# Editing a minibinder against UPF0145 protein D9V37_02535

The starting design is a 90-residue minibinder with no reliably predicted way of sitting on its target, the UPF0145 protein D9V37_02535 from Actinomycetes. Every structure and binding outcome here comes from computation, not measurement.

Target sequence: MLVTTTNDLPGWEITKVCGEVFGLTVRSRNAFSQMGSGFKSVFGGELKGMTKNLSDSRMEVMNRMLEEARAKGGNAVVAMRFDTSEMGDTWTEICAYGTAVVAVPVTDAAKESARELGYGV

Starting design: QPLPPTSFPVPESPNPIKNNHMTMILLYVMESDTAEDQLEELKEIREKLQALLERLEEEGDPEDEERIEIIRFVLKYLRVNIRQKKILLQ

Predicted complex (target, then binder):
Amino acid sequence: MLVTTTNDLPGWEITKVCGEVFGLTVRSRNAFSQMGSGFKSVFGGELKGMTKNLSDSRMEVMNRMLEEARAKGGNAVVAMRFDTSEMGDTWTEICAYGTAVVAVPVTDAAKESARELGYGV
Amino acid sequence: QPLPPTSFPVPESPNPIKNNHMTMILLYVMESDTAEDQLEELKEIREKLQALLERLEEEGDPEDEERIEIIRFVLKYLRVNIRQKKILLQ
Repeated sequence: MLVTTTNDLPGWEITKVCGEVFGLTVRSRNAFSQMGSGFKSVFGGELKGMTKNLSDSRMEVMNRMLEEARAKGGNAVVAMRFDTSEMGDTWTEICAYGTAVVAVPVTDAAKESARELGYGV
Repeated sequence: QPLPPTSFPVPESPNPIKNNHMTMILLYVMESDTAEDQLEELKEIREKLQALLERLEEEGDPEDEERIEIIRFVLKYLRVNIRQKKILLQ
């Protein structure tokens, strides 16, 4: 899945707009803790500290947004943003959102990337 | 807070462990203030993981086989992320 904060994908052509997609905060501390432990067992000390500042909320909202994009038939999300929720005075939520699209590679560099990622285009 | 102009391929393999490792790295890199800083951070991570991969492959320990596959997967996505970031910054 390609994700970008821009409206376009340099090197790719958007052929279909699949619609808006969202990921909202649902607390999931256990999955993230598990990930931090496995992260160290794979990478050892080479990538120390990468897990210190990540919140479970950002991982969860990203994954939920991408699941919605796949369900809508998209292979990319454009205009992606993270935002803090103003849903209530007692709630602090993180949201990921954007527009799911179908994009095809048009430059040689993008086509090479698509082959490496296993895109069936 | 707005994110800098950036694009990043997020992995979609059937292995959620591999996908989560790469997504965690991308979320860390996204905290950098500029796309130029993000590119430099991606390059640094790639170089560290290339060195680690070479060492593990030379040692040939069967217990490291899954680690090696995860590192190769991550390096593939780092290469594509670096390429896409360079296009953005041209």

Each trial edits the parent sequence, meaning the best design so far, and is compared with it. Edited positions always belong to the binder.

## Trial 1: Ile25His + Lys76Gln

Ile25 lies in the binder's first helix and Lys76 in its third, neither with known partners. Is predicted binding better after these edits, or not?

It's worse, so the parent sequence stays. The variant also lacks a dependable placement, leaving no contacts to explain the drop.

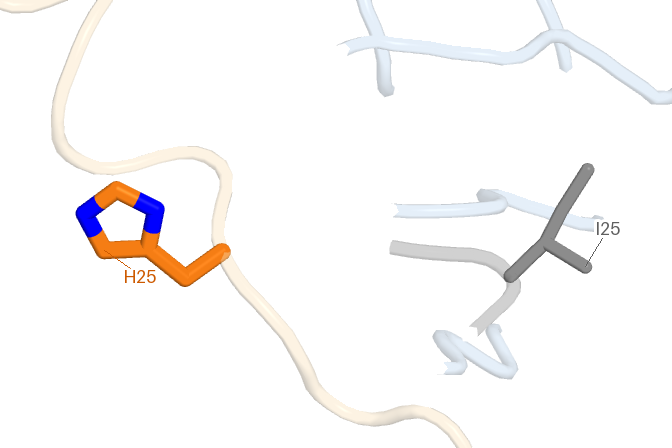
Ile25His, with the old binder laid onto the new pose: old side chain gray, new one orange, and no target residue (blue in other close-ups) near enough to draw. Only one of the repeated predictions is pictured each time, with dashes for its possible hydrogen bonds; the text goes by what most predictions agree on, which may be fewer bonds.

## Trial 2: Pro9Asp + Leu88Phe

Pro9 is in the binder's strand and Leu88 near the end of its third helix, again without assignable contacts. Would the binder be expected to bind better or worse?

Better, and both edits are carried forward. A defined pose emerges: Asp9 hydrogen-bonds to the target's Tyr119 and Met1 backbone and rests against Leu2, while Phe88 lies on the target's Thr6 and Pro10. Removing proline may favor strand pairing, and aromatic rings pack well on proline, but this trial cannot divide the credit.

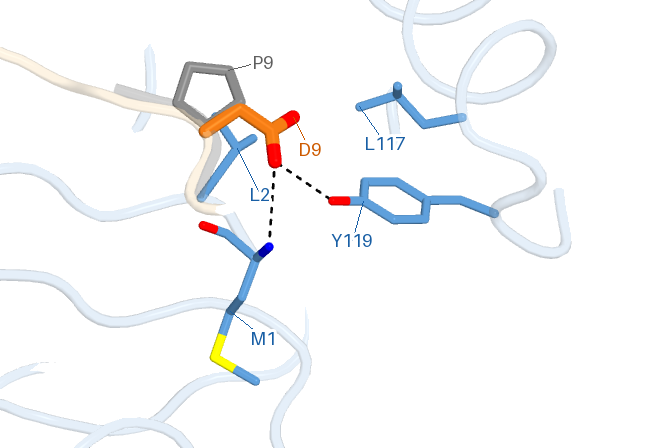
Pro9Asp beside the target's Met1, Leu2, Leu117 and Tyr119.

## Trial 3: Ile45Tyr + Arg83Pro

Ile45, in the second helix, touches the target's Leu47 and Met50. Arg83, in the third, forms salt bridges with the target's Glu112 and Glu116 and a hydrogen bond to Ser113. Is predicted binding diminished in this variant?

Yes, greatly, and the edits are dropped. The binder no longer docks convincingly. Proline removes the charge and tends to break helices, while tyrosine may crowd a hydrophobic contact; either could be responsible.

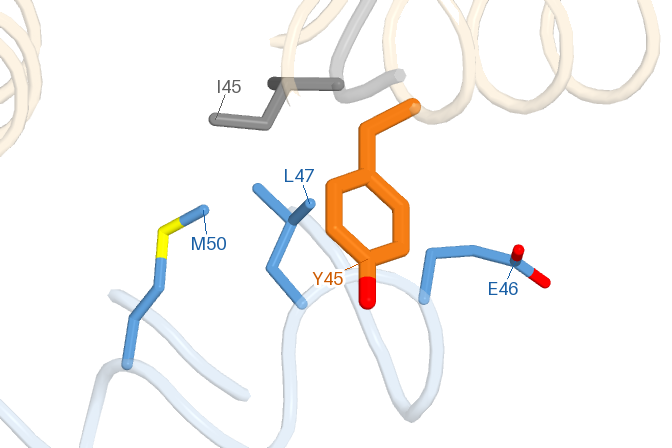
Ile45Tyr, laid onto the earlier design's pose, with the target's Glu46, Leu47 and Met50.

## Trial 4: Thr23Ile + Gln84Leu

Thr23, in the first helix, meets the target's Met59. Gln84, in the third, touches the target's Leu2 and hydrogen-bonds to its Pro10 backbone. Does the modelled variant hold onto the target as well as before?

No, it holds less well and is set aside. Its placement becomes uncertain. Leucine cannot make glutamine's hydrogen bond, a plausible cost, though the edits are not tested separately.

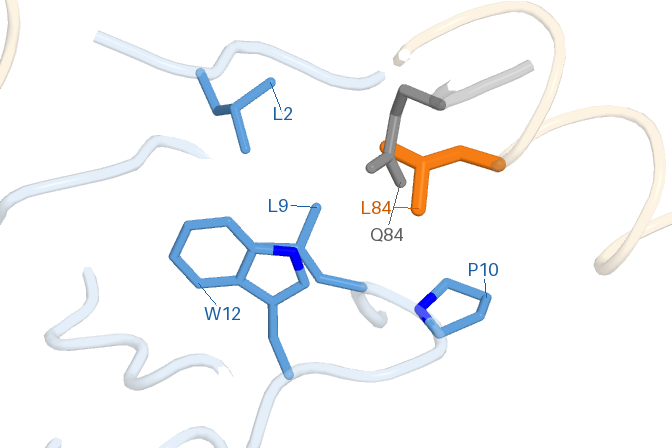
Gln84Leu near the target's Leu2, Leu9, Pro10 and Trp12.

## Trial 5: Arg55Lys

Arg55, in the second helix, forms a salt bridge with the target's Glu46. Does lysine improve predicted binding, or not?

It is about unchanged, and the parent sequence stands. Lys55 finds no lasting partner, while the binder's His21 picks up the target's Met35. The salt bridge seems dispensable.

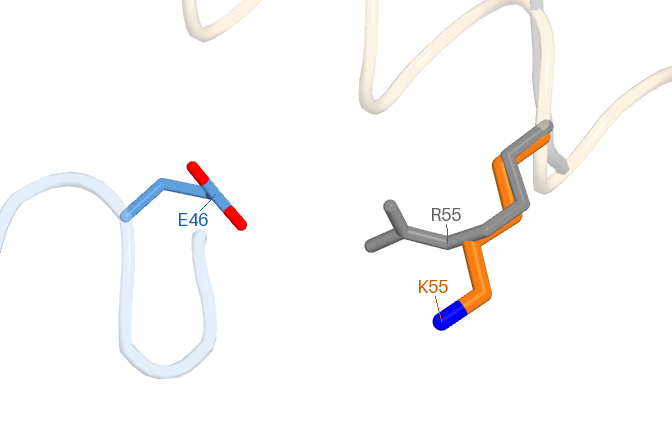
Arg55Lys with the target's Glu46.

## Trial 6: Leu3Glu + Met24Lys + Phe88Met

Leu3, in the opening loop, touches the target's Thr5, Met80 and Phe82. Met24, in the first helix, lies against the target's Met35, Phe39, Leu54 and Met59, and Phe88 covers its Thr6 and Pro10. Should binding be better or worse?

Neither; it is predicted to be similar, and nothing is kept. Glu3 loses steady contact and Met88 only grazes the target. Lys24 still reaches the target's Phe39 and adds a salt bridge to Asp56, while the binder's Asp9 gains the target's Leu117. These gains may offset the lost packing.

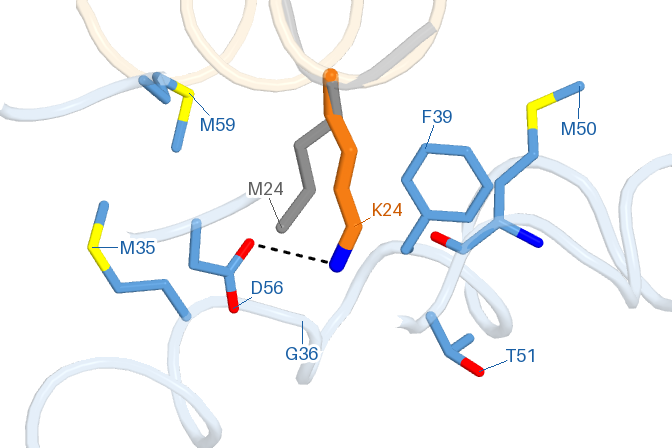
Met24Lys among the target's Met35, Phe39, Met50, Asp56 and Met59.

## Trial 7: Met30Ser + Phe88Tyr

Met30, in the first helix, brushes the target's Met62 and Phe82, while Phe88 rests on its Thr6 and Pro10. Do these edits diminish computed binding?

Yes, so both are discarded. No clear pose survives. Serine gives up hydrophobic bulk and tyrosine adds a hydroxyl that needs accommodating, but which matters is unresolved.

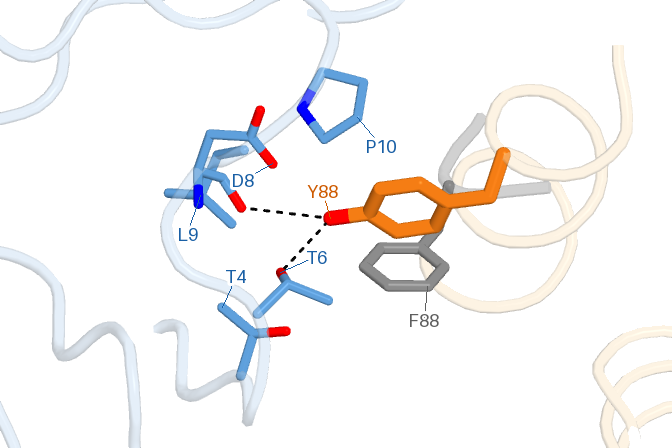
Phe88Tyr near the target's Thr4, Thr6, Asp8 and Pro10.

## Trial 8: Leu3Phe + Pro5Gly + Asp9Asn

Leu3 contacts the target's Thr5, Met80 and Phe82, and Pro5, in the same loop, skims its Thr5 and Thr6. Asp9 hydrogen-bonds to the target's Met1 backbone and Tyr119. Is the variant expected to hold on as well as before?

Yes, about as well, though it does not replace the parent sequence. Phe3 keeps the target's Phe82, Gly5 stays peripheral, and Asn9 trades the hydrogen bonds for contact with the target's Leu117. The binder's Val10 and His21 also gain packing. A negative charge at position 9 appears optional.

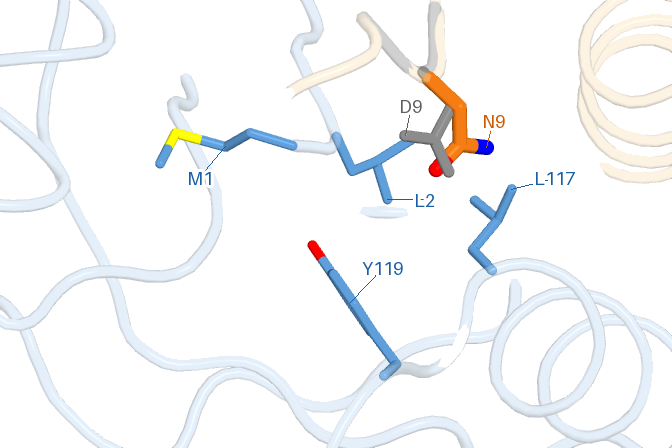
Asp9Asn beside the target's Met1, Leu2, Leu117 and Tyr119.

## Trial 9: Val10Asn + Gln84Met

Val10, in the strand, pairs backbone to backbone with the target's Met1 and touches Leu66. Gln84 hydrogen-bonds to the target's Pro10 backbone. Is modelled binding better afterward, or not?

It's worse, and neither edit stays. The docking turns unreliable. Asparagine suits strands and hydrophobic neighbors less than valine does, and methionine, like leucine earlier, lacks glutamine's amide. Both may contribute.

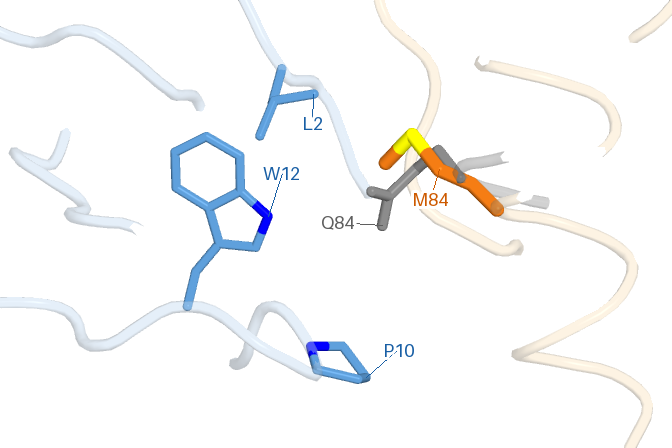
Gln84Met near the target's Leu2, Pro10 and Trp12.

## Trial 10: His21Ile

His21, in the first helix, faces the target's Phe39, Val42 and Phe43. Would isoleucine be predicted to bind better or worse?

Better, and Ile21 joins the parent sequence. It sits against both phenylalanines, while the binder's Ile71 gains the target's Val42. This oily stretch of target helix probably prefers a hydrocarbon to a polar ring.

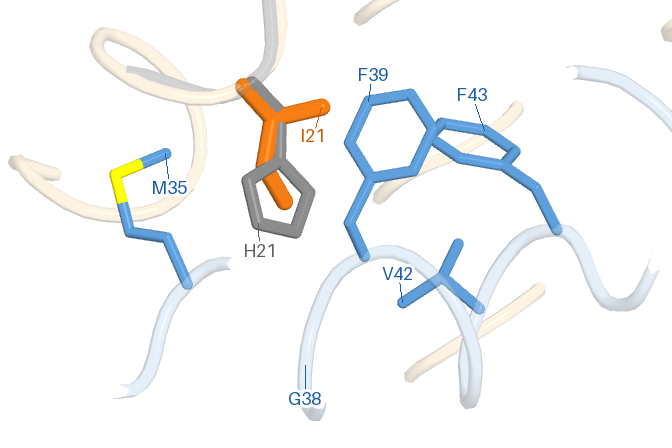
His21Ile facing the target's Met35, Phe39, Val42 and Phe43.

## Trial 11: Phe88Leu

Phe88 lies on the target's Thr6 and Pro10, and this edit restores the starting residue. Is predicted binding diminished?

Yes, so phenylalanine remains. Leu88 barely reaches the target's Pro10. Despite some new packing along the strand, the binder's Leu3 loses the target's Met80 and Phe82, and Asp9 loses its bond to the target's Met1. The broad ring likely covers this loop better than leucine can.

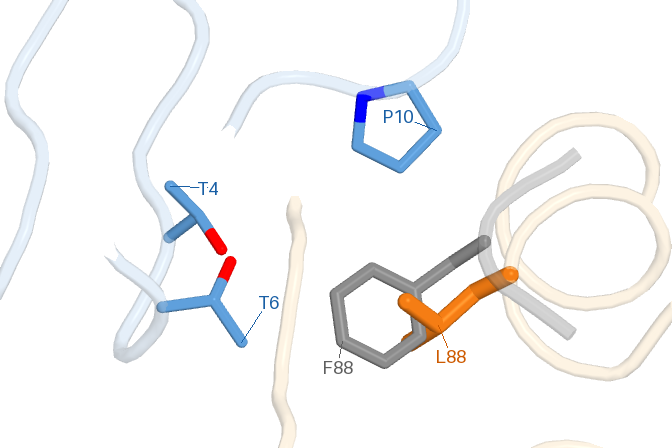
Phe88Leu beside the target's Thr4, Thr6 and Pro10.

## Trial 12: Ser7Trp + Met24Gly

Ser7, in the strand, touches the target's Thr4, and Met24 its Met35, Phe39 and Leu54. Does the variant keep as good a predicted hold?

No, it holds far less well and is abandoned. It has no trustworthy pose. Glycine strips away a central side chain and may loosen the helix, though tryptophan's share cannot be separated here.

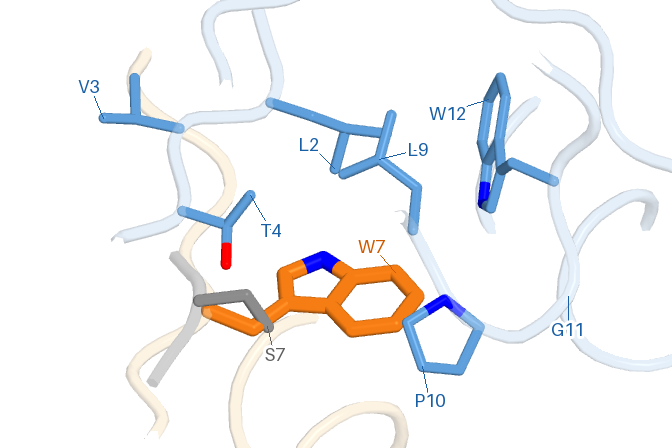
Ser7Trp near the target's Leu2, Val3, Thr4, Leu9 and Trp12.

## Trial 13: Tyr77Arg

Tyr77, in the third helix, leans on the target's Leu117. Is computed binding better with arginine, or not?

It's worse, and the parent sequence is unchanged. Arg77 still touches that leucine, but the binder's Lys76 loses packing on the target's Glu116 and Leu117, and Asp9 loses its bond to the target's Tyr119. New contacts from the binder's Val10, Lys76 and Gln84 apparently fail to compensate in this setting.

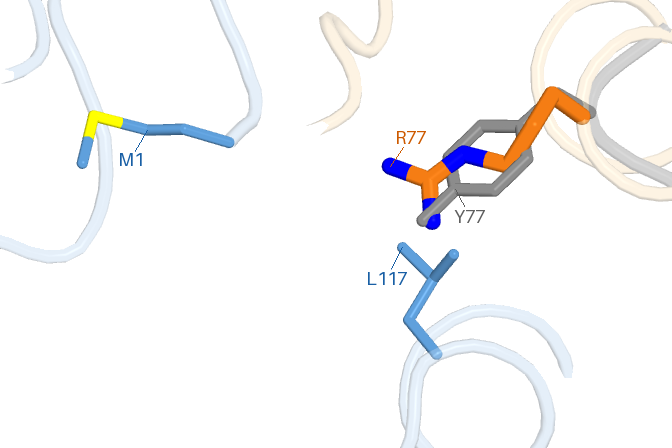
Tyr77Arg with the target's Met1 and Leu117.

## Trial 14: Ser7Trp + Thr23Ile + Tyr77Arg

Ser7 touches the target's Thr4, Thr23 its Met59 and Tyr77 its Leu117. With all three replaced, should predicted binding be better or worse?

Better, and all three are adopted. Trp7 lies on the target's Leu2, Ile23 spans its Met59 and Met62, and Arg77 adds a hydrogen bond to its Leu117 backbone. The binder's Glu12 reaches the target's Arg70, although Leu3 and Phe8 lose some packing.

Each edit appeared earlier in a poorer variant, so context matters. Added hydrophobic contact at positions 7 and 23 may outweigh a cost at 77, or arginine may fit better in this company.

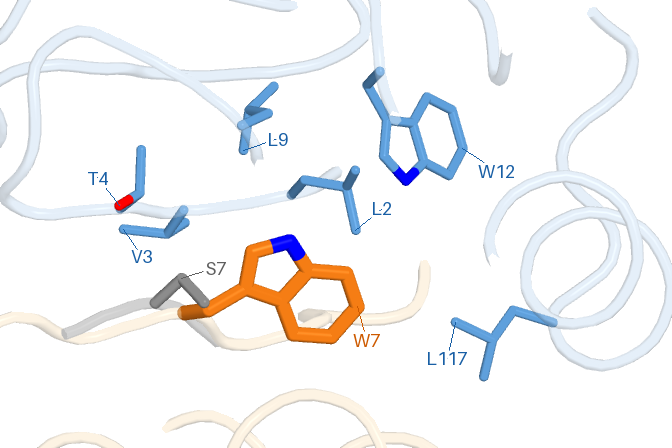
Ser7Trp beside the target's Leu2, Val3, Thr4, Trp12 and Leu117.

## Trial 15: Met24Gly

Met24 now nestles against the target's Phe39, Leu54 and Met59. Does glycine alone diminish modelled binding?

Yes, and methionine is retained. Gly24 hardly meets those residues, and the binder's Ile45 loses the target's Met50, though Ile21 gains the target's Phe39. Glycine probably leaves a hollow that methionine, or the long stem of lysine, can at least partly fill.

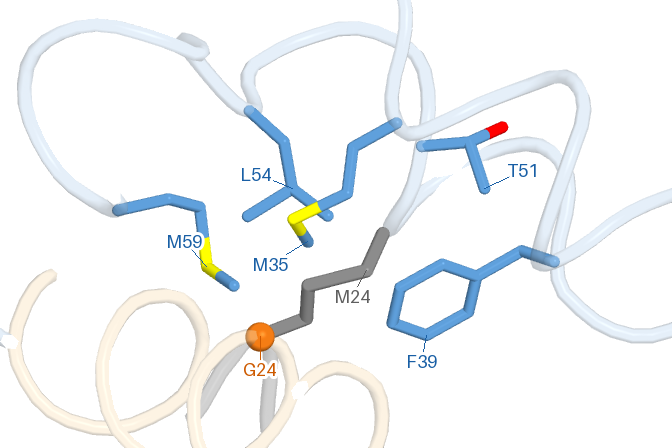
Met24Gly among the target's Met35, Phe39, Thr51, Leu54 and Met59.

## Trial 16: Leu27Met

Leu27, in the first helix, sits among the target's Arg58, Met59, Met62 and Phe82. Is methionine expected to hold on as well?

No, far less well, so leucine stays. Met27 keeps these neighbors except Met59, a small change that hardly explains so large a fall. Leucine's branched shape may fit more snugly than a flexible chain.

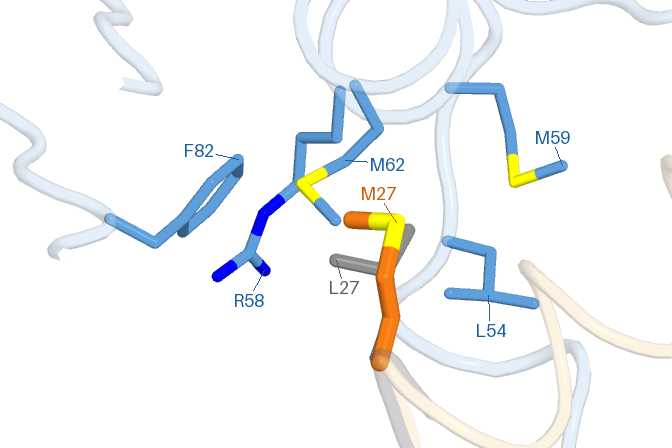
Leu27Met among the target's Leu54, Arg58, Met59, Met62 and Phe82.

## Trial 17: Met24Val + Arg77Phe

Met24 contacts the target's Phe39, Leu54 and Met59, while Arg77 touches its Leu117 and bonds to that residue's backbone. Is predicted binding better after the pair, or not?

It's much worse, and both are left behind. The binder has no settled position. Valine is short and less suited to helices, and phenylalanine cannot make arginine's hydrogen bond, but the blame cannot be apportioned.

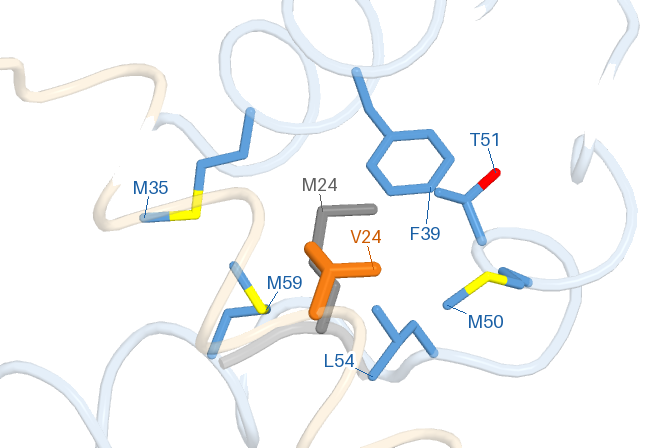
Met24Val near the target's Met35, Phe39, Met50, Leu54 and Met59.

## Trial 18: Ile71Val + Arg79Ser

In the third helix, Ile71 touches the target's Val42 and Phe43, and Arg79 forms a salt bridge with its Glu116. Would the modelled binder bind better or worse?

Neither; it should be similar, and the parent sequence continues. Val71 retains the target's Phe43, while Ser79 has no consistent partner. The binder's Arg83 also pairs with that glutamate, perhaps making Arg79 redundant.

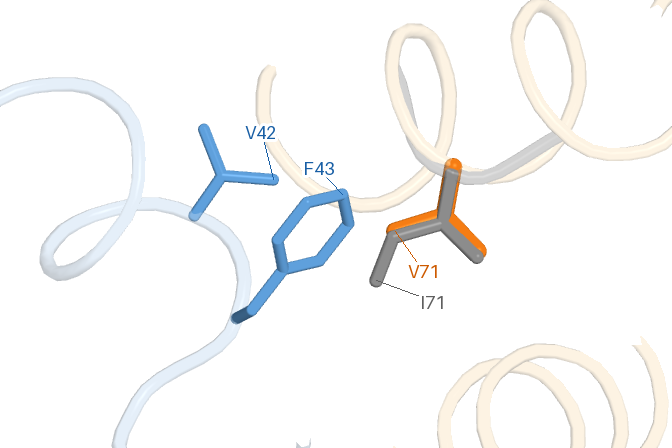
Ile71Val beside the target's Val42 and Phe43.

## Trial 19: Leu3Ile + Ile71Leu

Leu3 now rests on the target's Thr5 and Arg81, and Ile71 on its Val42 and Phe43. Is predicted binding diminished in this variant?

No, it is enhanced, and both edits are kept. Ile3 has the same partners, and Leu71 retains only Val42. Elsewhere, the binder's Ile21, Ile23 and Met24 gain the target's Phe39, Leu66 and Phe43, respectively. The first helix may be seating more closely, though neither edit can be credited alone.

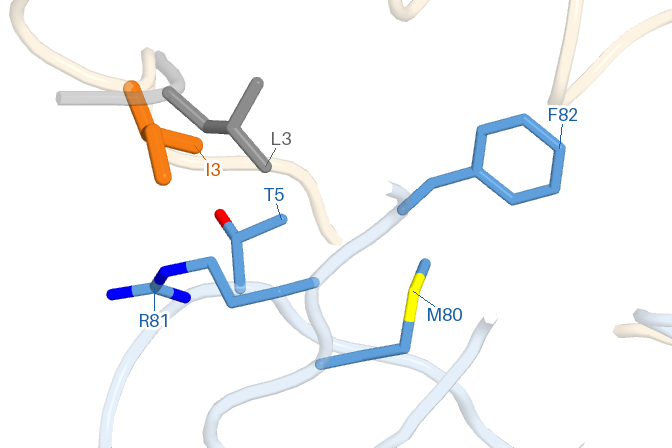
Leu3Ile near the target's Thr5, Met80, Arg81 and Phe82.

## The resulting design

The variant from trial 19 is the best overall, with a confidently modelled interface and far better predicted binding than the start. It carries Leu3Ile + Ser7Trp + Pro9Asp + His21Ile + Thr23Ile + Ile71Leu + Tyr77Arg + Leu88Phe.

Final sequence: QPIPPTWFDVPESPNPIKNNIMIMILLYVMESDTAEDQLEELKEIREKLQALLERLEEEGDPEDEERIEILRFVLKRLRVNIRQKKIFLQ

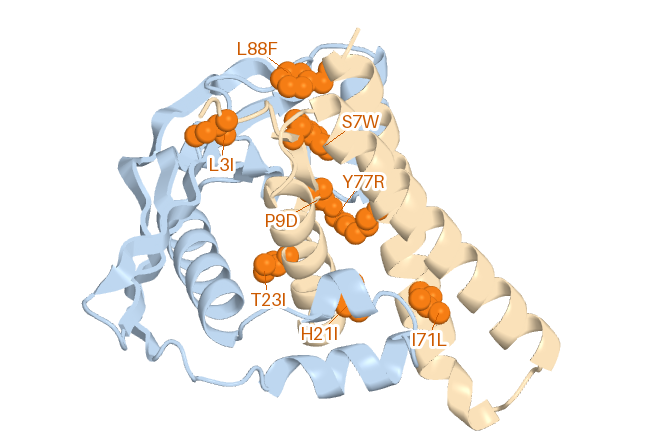
The whole final complex, with the target pale blue, the binder pale orange and side chains that differ from the start as orange spheres.

## What does this target want from a binder?

The predictions favor a hydrophobic first helix against the target's Phe39, Phe43, Met59 and Met62. Single edits support isoleucine over histidine at binder position 21, methionine over glycine at 24 and, most strongly, leucine over methionine at 27. The binder's Ile23, Ile45, Leu49 and Leu71 extend this nonpolar surface.

They also favor a strand whose backbone, at binder positions 6, 8 and 10, pairs with the start of the target's chain, with Trp7 on the target's Leu2 and aspartate or asparagine at 9. Over the target's Pro10, phenylalanine at binder position 88 is preferred to leucine.

Polar contacts from the third helix complete the modelled interface: Arg83 to the target's Ser113 and Glu116, and Gln84 to its Pro10 backbone. Evidence for these comes from paired edits and is less certain. Salt bridges from binder positions 55 and 79 look expendable, and arginine at 77 is favored only in combination.

The predictions argue against shrinking position 24 or reshaping 27 and, more tentatively, against proline within the third helix, polar replacements at 10 or 30, and nonpolar ones at 84.